# Fitting a nanobody to a surface of exposed strands

A site built largely from β-strands poses two chemical problems at once: exposed backbone groups need well-aimed hydrogen bonds to replace the water they lose, while nearby isoleucines, leucines and prolines need nonpolar cover. Here such a site lies on a bacterial gamma-butyrobetaine hydroxylase-like N-terminal domain-containing protein.

Target sequence: MSPQKLEIENSDTLKITWNDNSVDKIKLVDLRKNCPCAICSSQEPGSDEMIVRRYIDSQVQVASISPVGQYAINIIWKDGHNTGIYEYDYLKELAGKFKVN

Starting nanobody: QVQLQESGGGLVQAGGSLRLSCAASGNTSNINNMGWYRQAPGKERELVASIFLGGGTNYADSVKGRFTISRDNAKNTVYLQMNSLKPEDTAVYYCAALDLLRGTIDFNGDYDYNYWGQGTQVTVSS

Folding the sequences together gives this model.
């Protein structure tokens, strides 16, 4: 499954139209909290110590989205974080996990 | 607002080369990608080439191998190097930029660009 279109809605939500015309929506904050890069994944909230994370606007605002091969996108955030490669299967997983009403 | 300024157009003989430049100024912080379109008289505007902030590129089939798009992120400037020019390349060439918050990233290459330059004429004589 691959995306057809990507849009930013309300400045806070990634809307994904898939090639079968189905639509998923993921909050940008949820994409940032679940960035798959090694640094971000080592800081998962489910650890033995609860860590309260505060995200400033630039950490959850997108600077750029670009395709990576035929299997992923790279999201560059306005704070300069650019190491997150979100595979299409992972995006589908996140969309199911973090339902947007 | 973003302003786009094209330069480098002109008259050239078939087989020759031109380099177009497009400088972006103003609030460029939301620009996802930039590209070149062209429009010949009586024809629809068509994509020539585009480039993402991260460096990925797309080309129309009619220009592959002859044209090269590049970007200088420090200068917010996009270039189109046009080699082996043909009379069929005669058109007004427009620079365009996609604002991520107002546009759509279309993986088929048909972007809804928000900002357009005034155009620069390229004329290729036989």
């Amino acid at each position: 499954m691959s995306p057809q279109k990507l849009e930013i809605e309300n400045s806070d939500t990634l809307k994904i139209t898939w090639n079968d015309n189905s639509v998923d929506k993921i909050k940008l904050v949820d994409l940032r909290k679940n960035c798959p890069c090694a640094i971000c994944s080592s800081q998962e909230p489910g650890s033995d110590e609860m860590i309260v994370r505060r995200y400033i606007d630039s950490q959850v605002q997108v600077a750029s989205i670009s395709p990576v091969g035929q299997y992923a996108i790279n999201i560059i955030w306005k704070d300069g974080h650019n190491t997150g490669i979100y595979e299409y299967d992972y995006l589908k997983e996140l969309a199911g996990k973090f339902k947007v009403n | 607002q973003v302003q786009l300024q094209e330069s480098g157009g002109g008259l050239v003989q078939a087989g020759g080369s031109l380099r177009l430049s497009c400088a972006a100024s103003g609030n460029t912080s939301n620009i996802n990608n930039m590209g070149w379109y062209r429009q010949a008289p009586g024809k629809e505007r068509e994509l020539v080439a585009s480039i993402f902030l991260g460096g990925g590129t797309n080309y129309a089939d009619s220009v592959k191998g002859r044209f090269t798009i590049s970007r200088d992120n420090a200068k917010n400037t996009v270039y189109l190097q046009m080699n082996s020019l043909k009379p069929e390349d005669t058109a007004v060439y427009y620079c365009a930029a996609l604002d991520l918050l107002r546009g759509t990233i279309d993986f088929n290459g048909d972007y809804d660009y928000n900002y357009w330059g005034q155009g620069t004429q390229v004329t290729v004589s036989s």

All structures and binding changes below are computed, not measured. Numbering is sequential along each chain rather than by an antibody scheme, and residues are the nanobody's unless assigned to the target. Each variant is made from the working design, the best so far, and replaces it only if predicted to bind better.

## 1. N32L and F107I

Together, N32L and F107I are predicted to leave the nanobody binding less tightly. Asn32 in CDR1 hydrogen-bonds to target Ser64 and the backbone of target Ile65, while Phe107 in CDR3 lies against target Pro3, Gln4, Leu6, Pro67 and Ile73. The variant cannot be placed reliably, and the loss of the amide, the ring or both could be responsible.

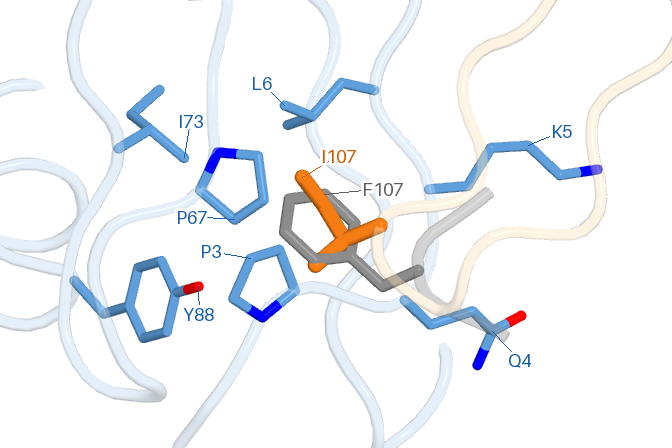
F107I near target Pro3, Leu6, Pro67 and Ile73, with the old side chain gray, the new one orange and target residues blue. Here and below, any dashes link polar atoms that lie close in one sampled model; the text follows the consensus of the predictions, so the two can differ.

## 2. F107S and N108D

Combining F107S with N108D impairs predicted binding. No dependable pose emerges. Asn108 only grazes target Gln4, so the likelier cause is that a small, polar serine cannot cover Phe107's nonpolar patch, though the new charge may also contribute.

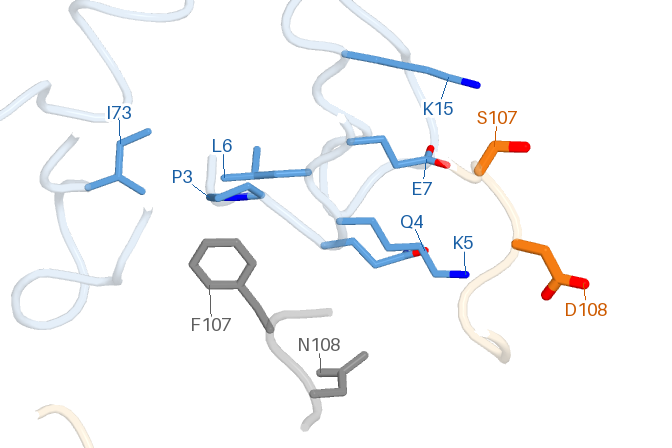
F107S and N108D laid onto the earlier design's pose, near target Pro3, Gln4, Lys5 and Leu6.

## 3. N32G

The N32G variant, modelled with the target, is seemingly a weaker binder. Its pose is uncertain, but this single change shows that position 32 matters by itself, plausibly because glycine has no amide to offer target Ser64 and Ile65.

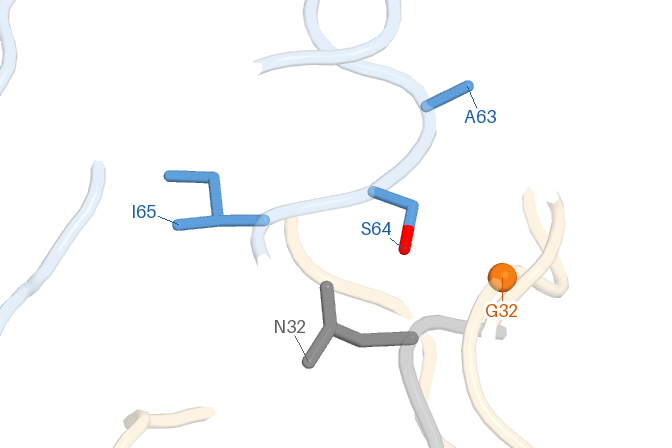
N32G beside target Ala63, Ser64 and Ile65.

## 4. D106Y and N108R

With D106Y and N108R in place, computed binding stays level. Tyr106 rests on target Lys5 as aspartate does, and Arg108 still only brushes target Gln4. Charge appears to matter little at these CDR3 positions.

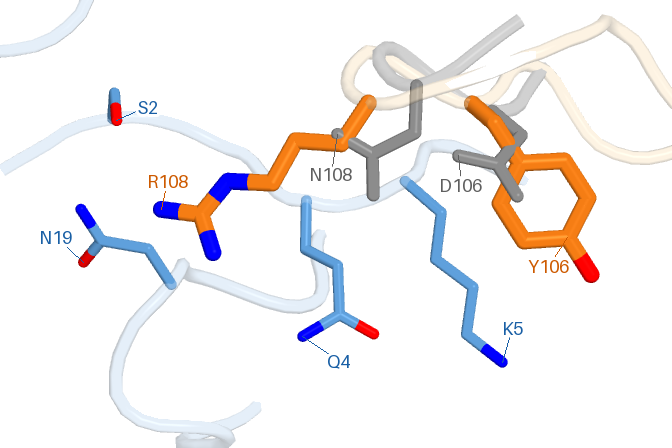
D106Y and N108R near target Gln4 and Lys5.

## 5. G56Y

The G56Y variant outperforms the working design in the model and is carried forward. Gly56 in CDR2 makes no lasting contact, whereas tyrosine reaches target Ser66 and Asn74. Asn32 also gains a backbone hydrogen bond to target Ser64. Covering previously unused surface probably explains the benefit.

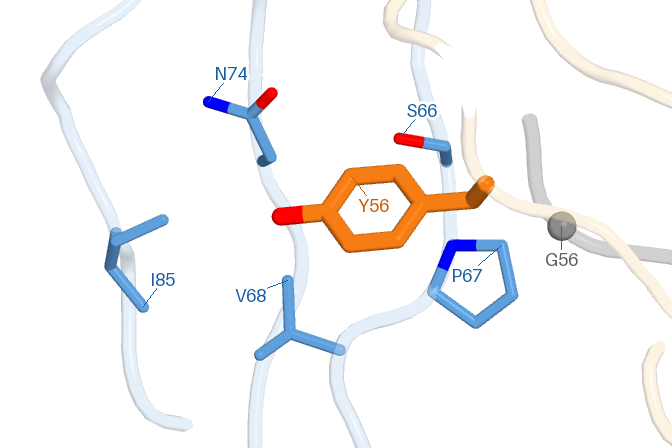
G56Y beside target Ser66, Pro67 and Asn74.

## 6. L53M and Y56L

L53M with Y56L is expected to leave binding about as tight. Met53 keeps leucine's contact with target Ser64 but loses target Ala63, and Leu56 meets target Pro67 instead of Ser66 and Asn74. Position 56 may therefore need bulk more than a ring.

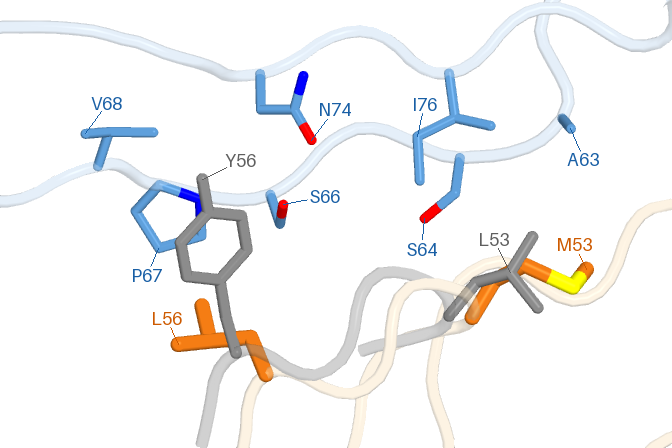
L53M and Y56L near target Ala63, Ser64, Ser66 and Pro67.

## 7. F52Y and L100I

Combining F52Y with L100I improves predicted binding, and both join the working design. Tyr52 in CDR2 keeps its contacts with target Ser66 and Pro67 and adds target Ile65. Ile100 in CDR3 touches target Ile8, Val62 and Ile65 as leucine does, while Phe107 slips off target Pro67. The gain could reflect tyrosine's longer reach or a better-fitting isoleucine branch, and the pair cannot tell us which.

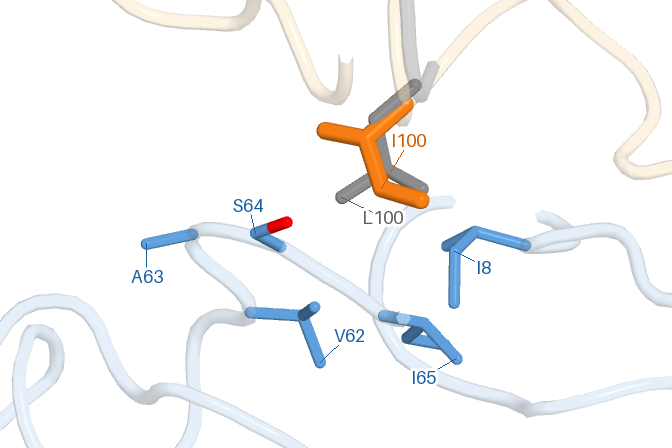
L100I beside target Ile8, Val62 and Ile65.

## 8. S29Y and M34Y

Modelled in complex, the variant with S29Y and M34Y appears to bind more strongly, and both CDR1 changes are kept. Tyr29 retains the backbone hydrogen bond to target Lys78 and now also lies against that residue, whose long aliphatic stem suits a ring. Phe107 regains target Pro67. Neither Met34 nor Tyr34 touches the target consistently, but an indirect contribution remains possible.

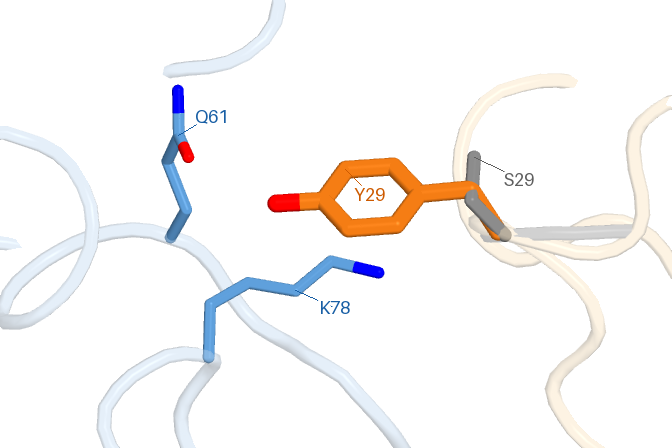
S29Y near target Gln61 and Lys78.

## 9. N32I

With N32I in place, predicted binding falls sharply. Isoleucine still touches target Ser64, but the hydrogen bonds to target Ser64 and Ile65 vanish, and Ile100 loses target Val62 and Ile65. The amide apparently both satisfies the strand's polar groups and holds the neighbouring nonpolar contacts in register.

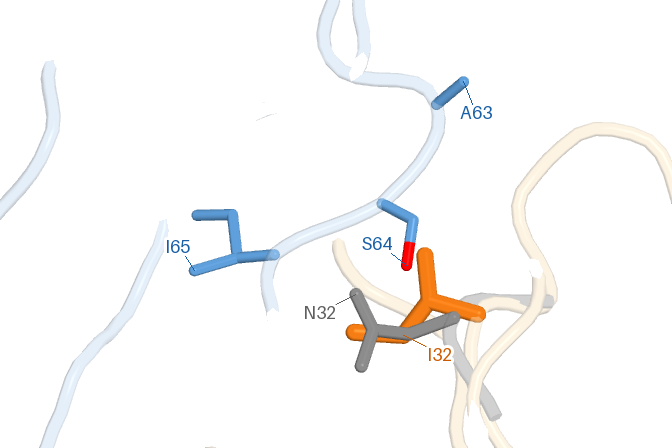
N32I beside target Ala63, Ser64 and Ile65.

## 10. F107L

The F107L variant performs much like the working design in the model. Leucine preserves the main-chain hydrogen bond with target Gln4 and the packing against target Pro3 and Leu6, though not against target Gln4 and Pro67. A sizeable nonpolar side chain seems sufficient here.

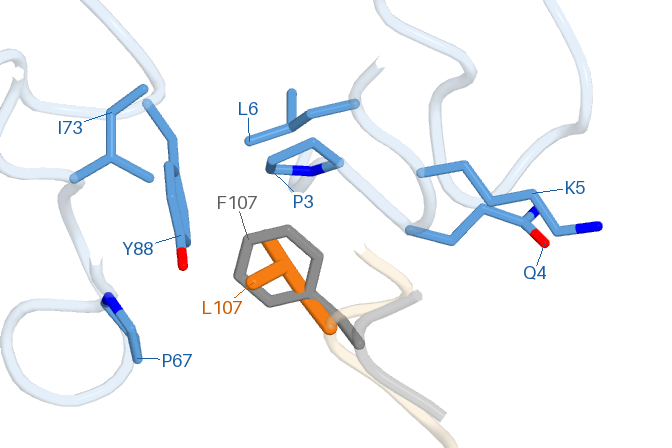
F107L near target Pro3, Gln4, Leu6 and Pro67.

## 11. N30E and G54S

N30E with G54S is predicted to leave binding about as tight. Despite its complementary charge, Glu30 loses asparagine's hydrogen bond to target Lys78 and scarcely reaches it. Ser54 gains a hydrogen bond to target Ser66, but Tyr52, Leu53 and Tyr56 lose target Ile65, Ala63 and Ser66, respectively. Gains and losses may cancel.

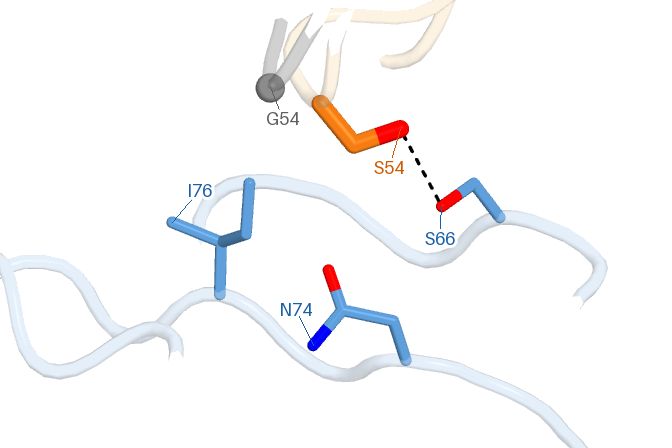
G54S near target Ser66, Asn74 and Ile76.

## 12. G103A

G103A impairs computed binding. Glycine and alanine both merely skim target Leu6 and Glu7, so local contacts do not explain it. Farther away, Tyr52 loses target Ile65 and Ile100 loses target Val62, suggesting that CDR3 relies on glycine's backbone freedom to seat the nanobody.

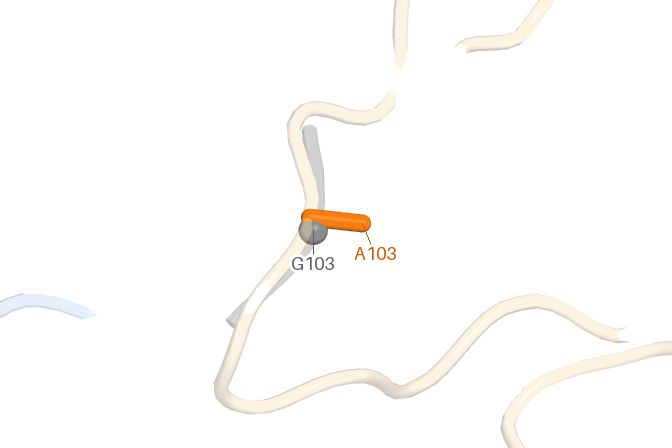
G103A, with no target residue close enough to be drawn.

## 13. Y56F

The modelled Y56F variant is seemingly no different as a binder. Tyr56 by now lies against target Ser66 and Pro67, and phenylalanine does the same, although Tyr52 loses target Ile65. The hydroxyl at position 56 looks dispensable.

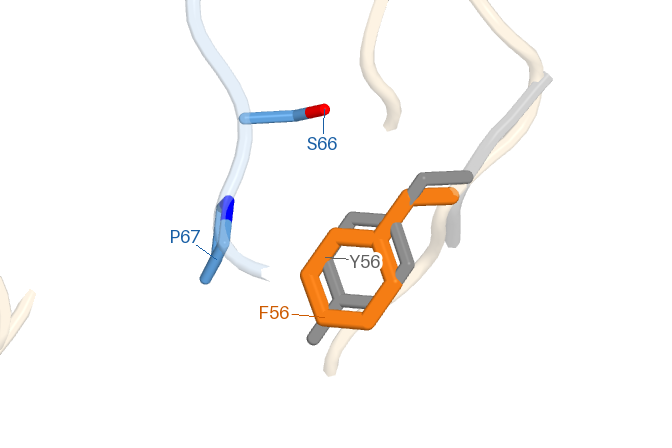
Y56F beside target Ser66 and Pro67.

## 14. Y56F and T104V

With Y56F and T104V in place, predicted binding stays level. Phe56 again keeps the ring's contacts. Valine, shaped like threonine, still rests on target Lys5 and Glu7 but cannot hydrogen-bond to the glutamate. Losing that bond, along with Phe107's contact with target Pro67, seems to cost little.

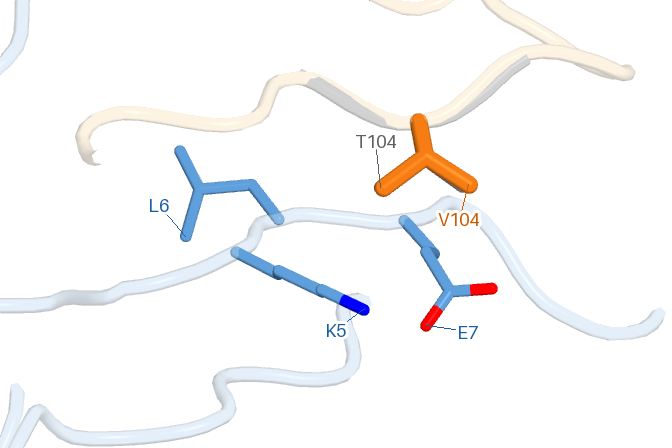
T104V beside target Lys5, Leu6 and Glu7.

## 15. G103K and I105V

The variant with G103K and I105V falls far short of the working design in the model, and its pose is unresolved. Ile105 pairs backbone to backbone with target Leu6 and packs against target Leu6 and Ile65. Valine may thin that packing, and lysine may distort the loop as alanine seems to, but their shares cannot be separated.

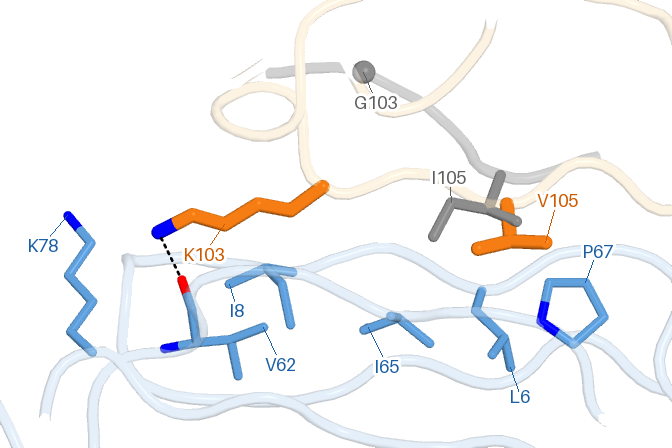
G103K and I105V with target Leu6, Ile8, Val62 and Ile65.

## 16. N32Y and N108Q

N32Y with N108Q is expected to leave the nanobody binding far less tightly. Tyr32 touches target Ser64 without any of asparagine's hydrogen bonds. Ile100 loses target Ile8 and Ile65, and Thr104 loses its bond to target Glu7, though Phe107 picks up target Ile73. Gln108 remains at the fringe of target Gln4, making position 32 the likelier cause.

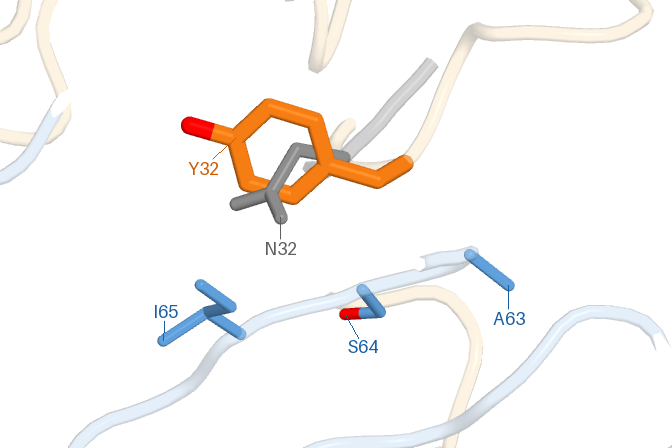
N32Y beside target Ala63, Ser64 and Ile65.

## 17. N32M and Y52D

Combining N32M with Y52D severely impairs predicted binding. Met32 keeps only packing against target Ser64, and Asp52 trades the ring's cover of target Ile65, Ser66 and Pro67 for a hydrogen bond to that serine. Ile100 loses target Val62 and Ile65, and Asp106 loses target Lys5, while Phe107 gains target Ile73. The pattern resembles N32I, though placing a charge beside nonpolar surface may add to the cost.

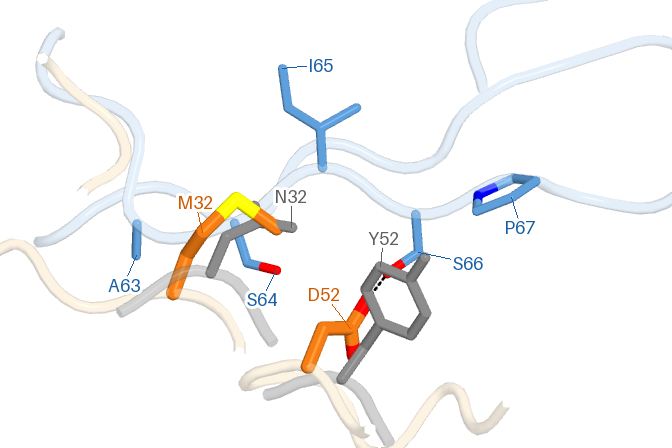
N32M and Y52D along target Ala63 to Pro67.

## What this target wants

The best design is variant 8, carrying S29Y, M34Y, F52Y, G56Y and L100I. It is predicted to bind far better than the starting nanobody, with moderate confidence in the modelled interface.

Final sequence: QVQLQESGGGLVQAGGSLRLSCAASGNTYNINNYGWYRQAPGKERELVASIYLGGYTNYADSVKGRFTISRDNAKNTVYLQMNSLKPEDTAVYYCAALDILRGTIDFNGDYDYNYWGQGTQVTVSS

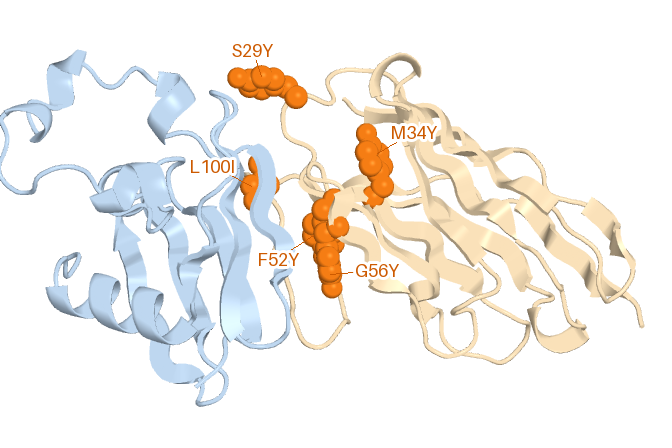
The final complex, with the target pale blue, the nanobody pale orange and side chains that differ from the start as orange spheres.

The predictions favor a precise polar anchor surrounded by nonpolar cover. Asn32 supplies the anchor at target Ser64 and Ile65, while the backbones of Ile105 and Phe107 pair with target Leu6 and Gln4. Aliphatic side chains at 100, 101 and 105 cover target Leu6, Ile8, Val62 and Ile65, and either phenylalanine or leucine serves at 107.

Around target Ser66 and Pro67, the predictions favor bulk at nanobody position 56, with no need for a hydroxyl. They also favor Tyr52 there and Tyr29 against target Lys78, although each arrives with a partner change. Positions 106 and 108 look permissive, and 104 accepts valine.

The changes to avoid, on these predictions, are replacing Asn32 with glycine or a hydrophobic or aromatic residue, adding a side chain at Gly103 and, less certainly, putting small polar or charged residues at 52 or 107.